The target is a PUA domain-containing protein from Halobacteria.

Target sequence: MTDADERDRRQLRTVADYQFGRGAGAALFPEAEALRIDRTSSGRPSQVHADAGRVVTYAVDGRFTLGVEGGRRLLAALDPPAYRVVVGEESEPFVRDGKNAFAKFVRDVDPRIRPGDEVVVVDESDALLAVGRAELSADAMADFGTGMAVKVRSGHAGPA

Starting minibinder sequence: SPFRADVEAAAREALEELRASGKPPTRESILRSIAKFLVARLPGVEKSALEIVVENVVGDVDPRGMTLRQQLEEFAKQIIRELDALQ

Modelled complex:
């Protein structure tokens, strides 16, 4: 793991802006923050860490997957409904524990979400519950009301 | 586990219902059947919690190479584990 240099930060921000929209790169990878990079044996970045935890991981397709800290940063920077899957209180303890989110219990969703997108799972107060991958489009979540909406990667335990 | 007897009974009832239907079981019909009997047998557990547990368990078990009986027995084991964890 090595400190991120200026070239690393520019590349990371470019990917994030492309994937999540303008401003996402600055939110995920602030200029003044110390960031640490895990690399593959060939030297390519694989994971990005802040003191607070994992921000992102590079997937094989060149897009990011979110760590919980990455989800927190996106949630703070992007206005609702961007990248949000909103679940009811009945889902909260399961999703915080790393269980999946199911369409039957989705209360609202960013209408632009497509299968494969990285998303944040939030409660009705826009508090972070988990990060993961959308398995259904926003339309499919709303129209069918069945199936796995989000394959949760990591739950956020919340305040003690 | 305080849930074992009721969960195992619910799984047996689901097996009987699905076999009696005369139709090939589907993921949805299995899920609906076991959730129905769990809700009936465990009135002290919130219905939505039972439904979410069933969704998670049915989604996690790979049915390939398993009979319907084997699937329902495995669901019962995992449902008991999940309900115990909620206490």
């Amino acid at each position: 793991m090595t400190d991120a240099d200026e070239r690393d930060r520019r590349q990371l921000r470019t990917v994030a802006d492309y994937q999540f929209g303008r401003g996402a790169g600055a939110a995920l990878f602030p200029e003044a923050e110390a960031l640490r990079i895990d690399r593959t044996s060939s030297g390519r970045p694989s994971q990005v860490h802040a003191d607070a935890g994992r921000v992102v991981t590079y997937a094989v397709d060149g897009r990011f997957t979110l760590g919980v800290e990455g989800g927190r940063r996106l949630l703070a920077a992007l206005d609702p409904p961007a990248y949000r899957v909103v679940v009811g209180e009945e889902s909260e303890p399961f999703v915080r524990d790393g269980k999946n989110a199911f369409a039957k219990f989705v209360r609202d969703v960013d209408p632009r979400i497509r299968p494969g997108d990285e998303v944040v799972v939030v409660d009705e107060s826009d508090a972070l519950l988990a990060v993961g991958r959308a398995e259904l489009s926003a339309d499919a979540m709303a129209d069918f009301g069945t199936g796995m909406a989000v394959k949760v990667r990591s739950g956020h335990a919340g305040p003690a | 586990s305080p849930f074992r007897a009721d969960v195992e009974a619910a799984a047996r009832e689901a097996l009987e219902e699905l076999r009696a239907s005369g139709k090939p079981p589907t993921r949805e019909s299995i899920l609906r059947s076991i959730a129905k009997f769990l809700v009936a047998r465990l009135p002290g557990v919130e219905k939505s919690a039972l439904e979410i547990v069933v969704e998670n368990v049915v989604g996690d078990v790979d049915p390939r190479g398993m009979t319907l009986r084997q699937q329902l027995e495995e669901f019962a084991k995992q449902i008991i584990r999940e309900l115990d964890a909620l206490q």

All structures here, and the effect of each sequence change, are computed predictions rather than measurements.

The first candidate carries the swap E51A. The binder's Glu51, on helix 3, forms a salt bridge with the target's Lys104. With E51A in place, predicted binding falls steeply, and the starting design remains the running best. The variant has no reliable bound structure to inspect. Alanine has neither the charge nor the reach to meet a lysine, so loss of that pairing is a likely cause.

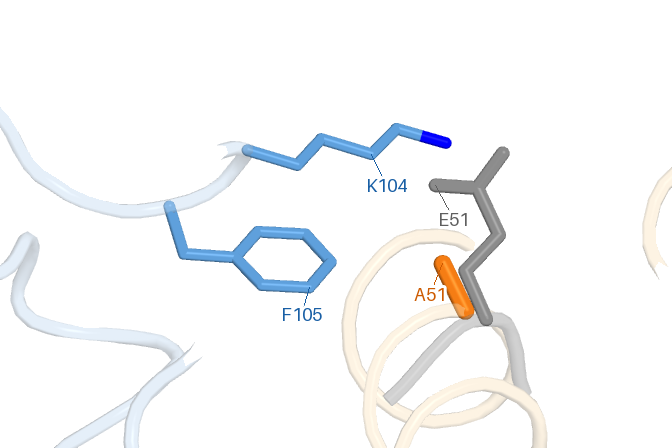
E51A beside target Lys104 and Phe105, with the old side chain in gray, the new one in orange and target residues in blue. Only one of the repeated predictions is pictured each time, with dashes for its possible hydrogen bonds; a bond that most other predictions lack is treated as absent in the text.

G59H puts a side chain farther along helix 3, where the binder's Gly59 makes no consistent contact with the target. What G59H does to modelled binding is strengthen it greatly, and this candidate becomes the running best. The new histidine rests against the target's Phe102 and Met148. Its ring probably covers nonpolar surface that glycine leaves bare, and replacing a flexible glycine may also steady the helix.

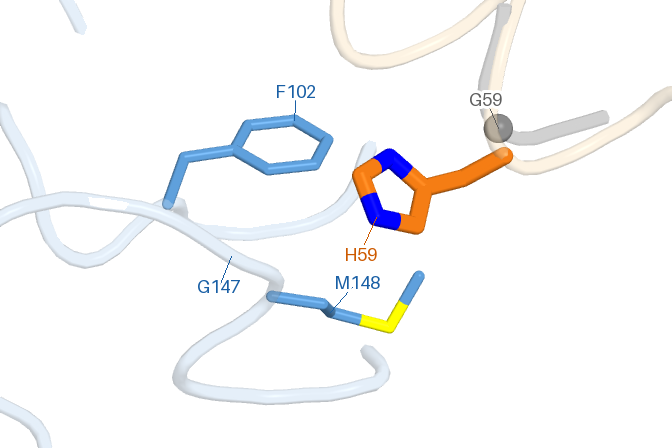
G59H with target Phe102, Gly147 and Met148.

I52L exchanges one isomer for another on helix 3, where the binder's Ile52 sits against the target's Glu90, Phe94 and Phe105. After I52L, the binder is expected to lose affinity relative to the running best, so isoleucine stays. Leucine touches the same target residues, and the contacts alone do not explain the loss. Isoleucine branches closer to the backbone, a shape that may fit this site more closely.

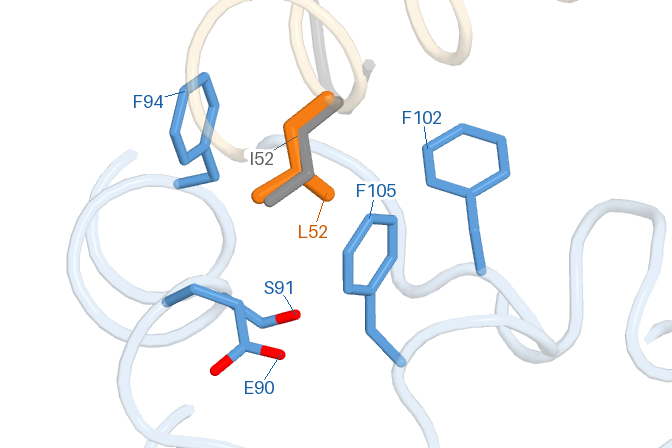
I52L among target Glu90, Ser91, Phe94, Phe102 and Phe105.

V53W enlarges the next binder residue, Val53, which touches the target's Phe94. What this variant does to predicted binding, relative to the running best, is reduce it sharply, and it is set aside. No dependable placement on the target emerges. Tryptophan is hydrophobic like valine but much larger, and it plausibly keeps helix 3 from settling against the phenylalanine.

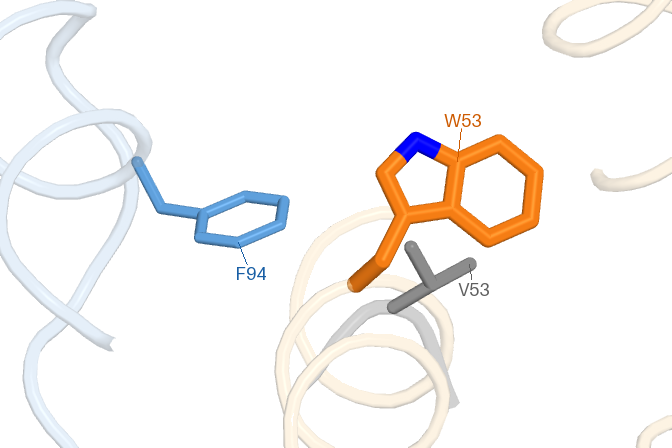
V53W next to target Phe94.

S48P+I52N alters two places on helix 3. The binder's Ser48 lies against the target's Glu90, while its Ile52 meets target Glu90, Phe94 and Phe105. By prediction, the S48P+I52N mutant should bind the target far less avidly than the running best, and neither swap is kept. Its bound arrangement is too uncertain to read. Proline can distort a helix, and asparagine brings a polar amide into an aromatic site, but this candidate cannot separate the two effects.

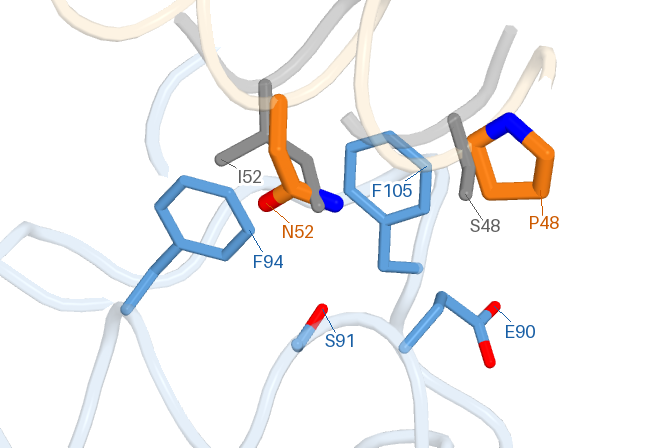
S48P+I52N with target Glu90, Ser91, Phe94 and Phe105.

S48L changes the binder's Ser48 alone, putting a larger, nonpolar side chain where serine touches the target's Glu90. The binder bearing S48L is computed to underperform the running best by a wide margin, so serine stays. There is no trustworthy complex from which to take new contacts. Leucine may be too bulky here, or a poor neighbor for a carboxylate that a small polar residue would leave hydrated.

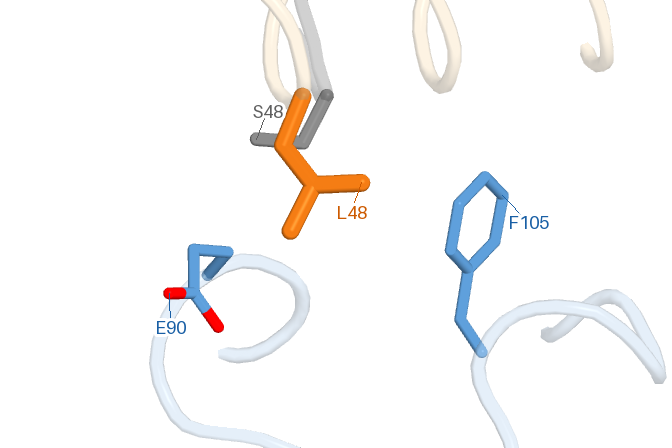
S48L near target Glu90 and Phe105.

E28Q lies on helix 2. In the running best, the binder's Glu28 touches the target's Thr146 and forms a hydrogen bond with it. With E28Q in place, predicted binding stays about level, and the swap is not carried forward. Glutamine still touches the threonine but loses the hydrogen bond, which suggests that neither this bond nor the negative charge contributes much.

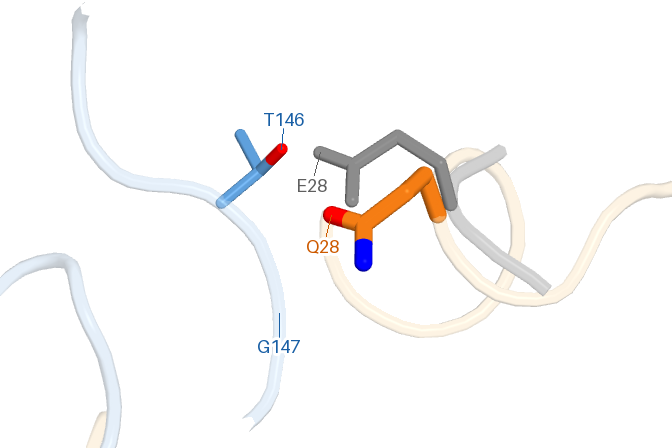
E28Q beside target Thr146 and Gly147.

I52F+H59F places two phenylalanines on helix 3. One replaces the binder's Ile52, which contacts target Glu90, Phe94 and Phe105, and the other its His59, which contacts target Phe102 and Met148. What the pair does to modelled binding is weaken it severely, and the running best is unchanged. The variant cannot be placed on the target with confidence. A ring may crowd position 52, and position 59 may miss the polar nitrogens of histidine, but this result alone cannot divide the blame.

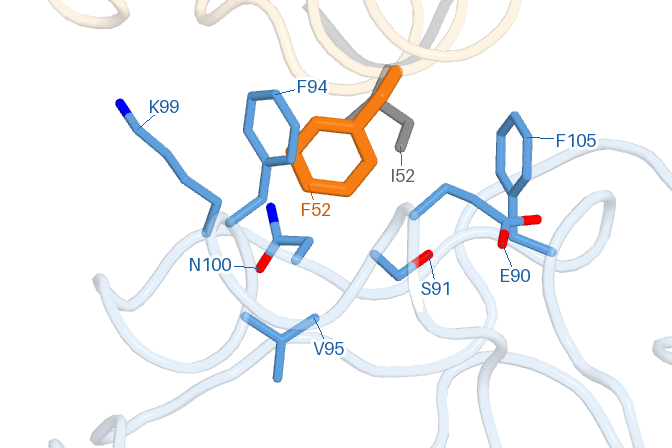
I52F, with the variant laid onto the earlier design's pose, among target residues including Glu90, Phe94, Asn100 and Phe105.

N56Y replaces the binder's Asn56, a helix 3 residue that touches target Lys99 and Phe102 and forms a hydrogen bond with the backbone of target Asn100. After N56Y, the binder is predicted to show a large loss in affinity relative to the running best, so asparagine is retained. Tyrosine preserves those contacts and adds the target's Phe94, but the binder shifts. Its Ile52 now reaches target Ser91, and its Glu55 pairs with target Lys104 and touches target Phe105. Meanwhile, binder Glu51 and Glu82 lose their salt bridges to target Lys104 and Lys99, and binder His59 leaves target Met148. Making room for the large ring apparently costs more across the interface than the new contacts return.

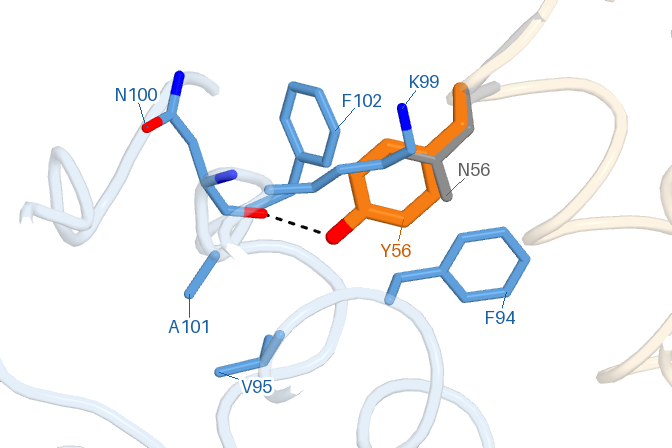
N56Y, with the old binder laid onto the new pose, near target residues including Phe94, Lys99, Asn100 and Phe102.

E82Q removes a charge from helix 4, where the binder's Glu82 forms a salt bridge with the target's Lys99. What the E82Q variant does to computed binding, relative to the running best, is essentially nothing, and glutamate stays. Glutamine still lies against the lysine, and the binder's Ala49 gains a contact with target Phe94. This salt bridge seems dispensable, perhaps because water competes for the charges or because the new packing compensates.

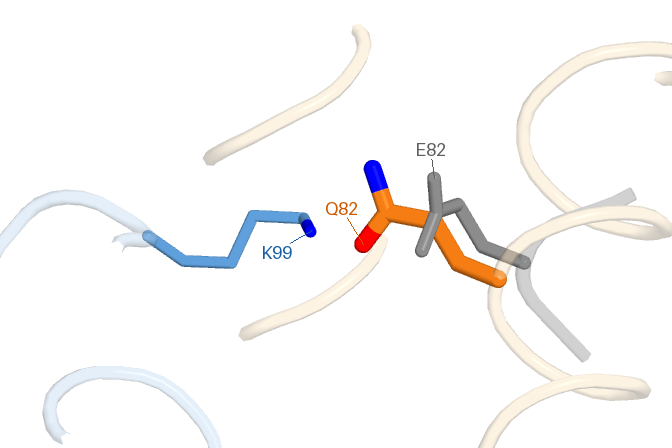
E82Q beside target Lys99.

I52F now appears alone, replacing the binder isoleucine that nestles against target Glu90, Phe94 and Phe105. The I52F mutant is expected to bind the target much less avidly than the running best, and it is dropped. No credible bound structure results. This swap is therefore enough for a large predicted loss without H59F, whose own effect stays unknown. Aromatic neighbors might seem to invite another ring, but the space probably suits a more compact side chain.

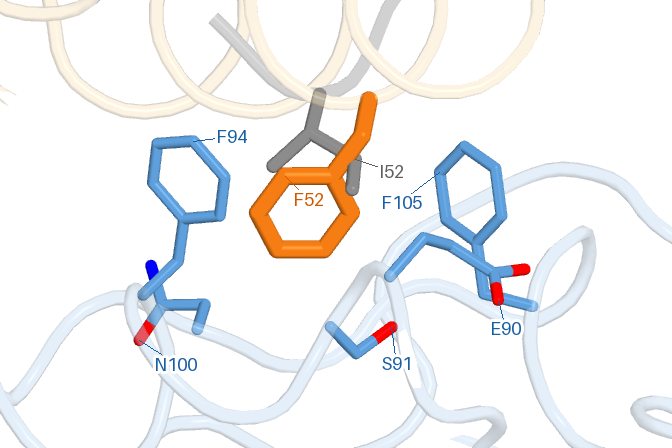
I52F with target Glu90, Ser91, Phe94, Asn100 and Phe105.

E55M trades a charged side chain for a flexible, nonpolar one on helix 3, where the binder's Glu55 leans on the target's Phe102. The binder bearing E55M far outperforms the running best in the prediction and takes its place, carrying G59H along. Methionine keeps that contact and extends to target Lys104, Phe105 and Thr146. Elsewhere, binder Leu31, Ser48 and Ala49 gain contacts with target Thr146, Phe105 and Phe94, respectively, while binder Asn56 loses touch with target Lys99. Methionine can likely mold itself to the aromatic patch without the cost of stripping water from a carboxylate.

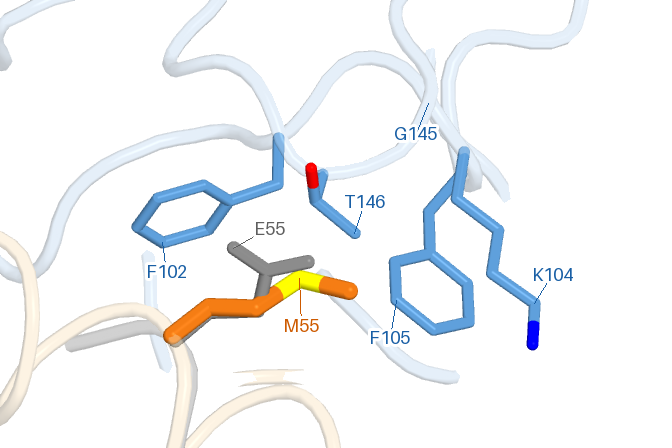
E55M among target Phe102, Lys104, Phe105, Gly145 and Thr146.

M55F+N56D changes that methionine and its neighbor. The binder's Met55 contacts target Phe102, Lys104, Phe105 and Thr146, while its Asn56 touches target Phe102 and hydrogen-bonds to both the backbone and the side chain of target Asn100. With M55F+N56D in place, predicted binding falls drastically, and both swaps are discarded. The modelled complex is too doubtful to supply contacts. A rigid ring may not fit where methionine bends, and aspartate adds a charge while removing a hydrogen bond donor. Either or both could be responsible.

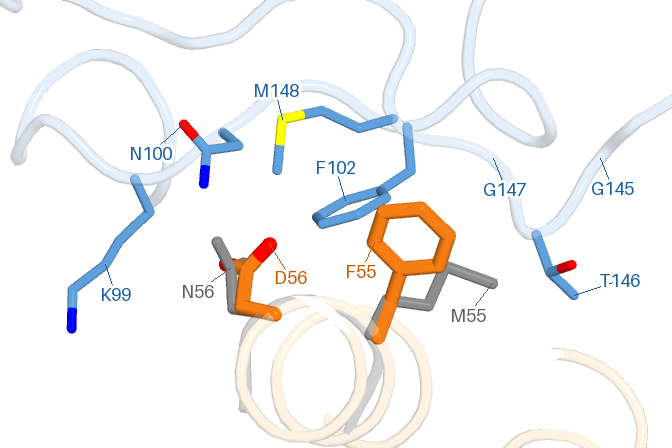
M55F+N56D, with the variant laid onto the earlier design's pose, near target residues including Lys99, Asn100, Phe102 and Thr146.

L31I+R32L alters adjacent residues on helix 2, where the binder's Leu31 and Arg32 both touch the target's Thr146. What L31I+R32L does to predicted binding is strengthen it, and both swaps join the running best. The new side chains meet the same threonine, so the contacts offer no clear explanation. They may fit more snugly around its methyl group, or removing the long, charged arginine may help, but neither swap can be credited separately.

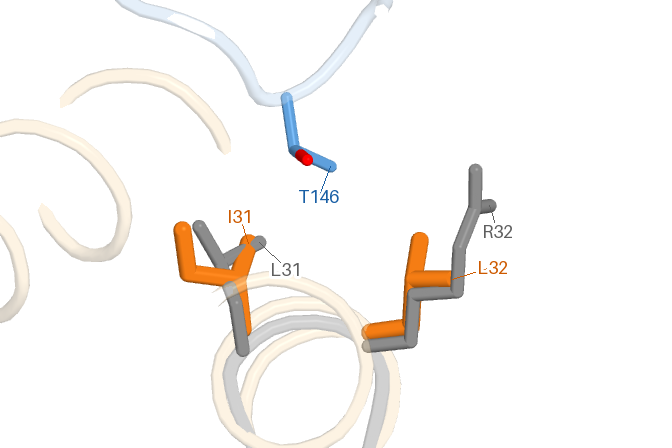
L31I+R32L beside target Thr146.

I52F returns on this updated running best, in which the binder's Ile52 still contacts target Glu90, Phe94 and Phe105. After I52F, the binder shows a large loss in computed affinity, and isoleucine is kept. This time the ring has a readable position, against target Ser91, Phe94, Lys99, Phe102 and Phe105. However, binder Asn56 loses its hydrogen bonds to target Asn100, and binder Glu51 no longer touches target Phe105. The added bulk seems to unseat the surrounding helix, so touching more residues need not mean a better fit.

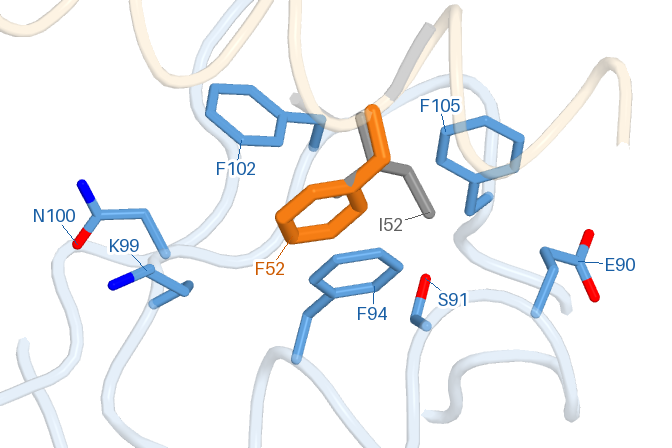
I52F among target Glu90, Ser91, Phe94, Lys99, Asn100, Phe102 and Phe105.

I52W+N56S enlarges one binder residue and shrinks another a helical turn away. Beforehand, its Ile52 meets target Glu90, Phe94 and Phe105, and its Asn56 hydrogen-bonds to target Asn100 and touches target Phe102. What this variant does to modelled binding, relative to the running best, is reduce it greatly, and it is not kept. Tryptophan contacts target Phe94, Lys99, Phe102 and Phe105 and takes over the hydrogen bond to the target's Asn100 backbone, while serine touches only target Phe102. Binder Ala49 and Val53 both lose target Phe94, and binder Glu51 loses target Phe105. Crowding at position 52 would agree with the phenylalanine results, although the serine may share in the loss.

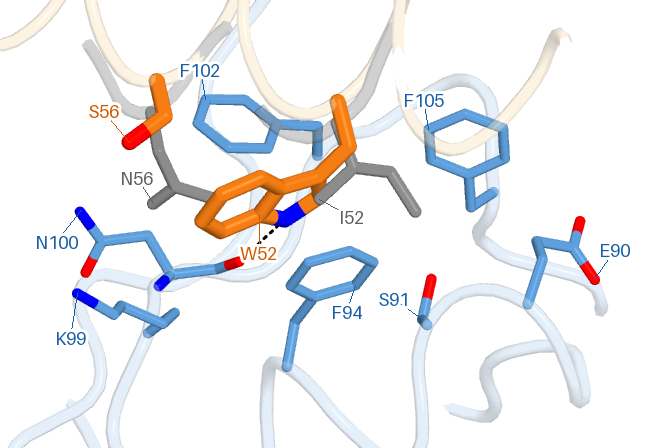
I52W+N56S with target residues including Phe94, Lys99, Asn100, Phe102 and Phe105.

N56I puts a nonpolar side chain in place of the binder's Asn56, which hydrogen-bonds to target Asn100 and rests on target Phe102. By prediction, the N56I mutant should bind the target about as well as the running best does, and it is not adopted. Isoleucine gives up the hydrogen bonds and lies against target Phe94, Lys99 and Phe102. Nonpolar packing apparently makes up for them, which suggests that the trouble with tyrosine here is its size.

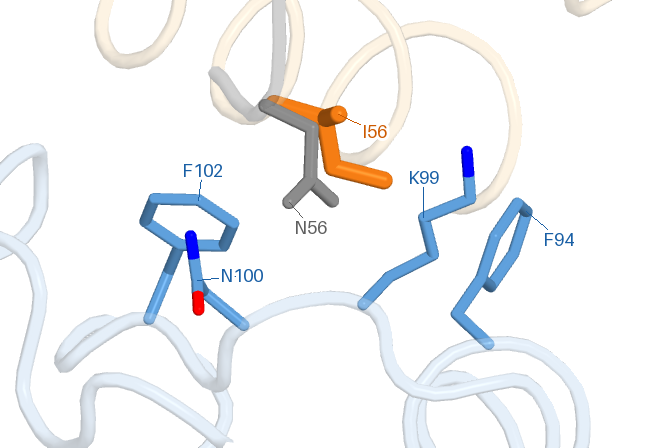
N56I with target Phe94, Lys99, Asn100 and Phe102.

The best design overall carries L31I+R32L+E55M+G59H. It is predicted to bind far better than the starting design, and its interface is modelled with confidence.

Final sequence: SPFRADVEAAAREALEELRASGKPPTRESIILSIAKFLVARLPGVEKSALEIVVMNVVHDVDPRGMTLRQQLEEFAKQIIRELDALQ

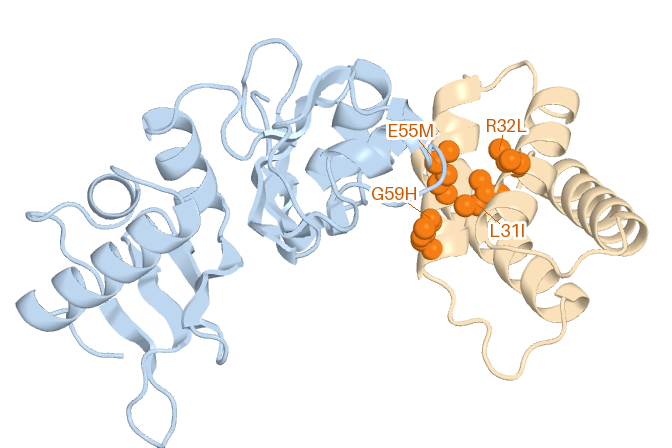
The whole final complex, with the target in pale blue, the binder in pale orange and the side chains that differ from the start as orange spheres.

Against this target, the predictions favor a binder whose helix 3 fits closely over the aromatic surface formed by the target's Phe94, Phe102 and Phe105. On that helix they favor isoleucine at position 52, where even leucine falls short, and flexible, nonpolar methionine at 55. Histidine at 59 covers target Phe102, Gly147 and Met148 in the final model and hydrogen-bonds to the backbone of target Thr146. Glutamate at binder position 51 pairs with target Lys104, while the binder's Ser48 and Val53 appear best left small. Binder position 56 accepts either asparagine, which hydrogen-bonds to target Asn100, or isoleucine, which relies on packing.

Outside helix 3, the predictions favor the binder's Ile31 and Leu32, taken as a pair, against target Thr146, and they are largely indifferent to the charges of its Glu28 and Glu82. The binder's Ala49 and Leu86 also touch target Phe94, though no candidate varies them. The swaps to avoid are large aromatic rings at binder positions 52, 53 and 56, leucine at 48 and alanine at 51, along with the combinations S48P+I52N and M55F+N56D. The largest predicted gains come from giving a glycine position a side chain that reaches the target and from replacing a charge with a nonpolar chain beside aromatic rings.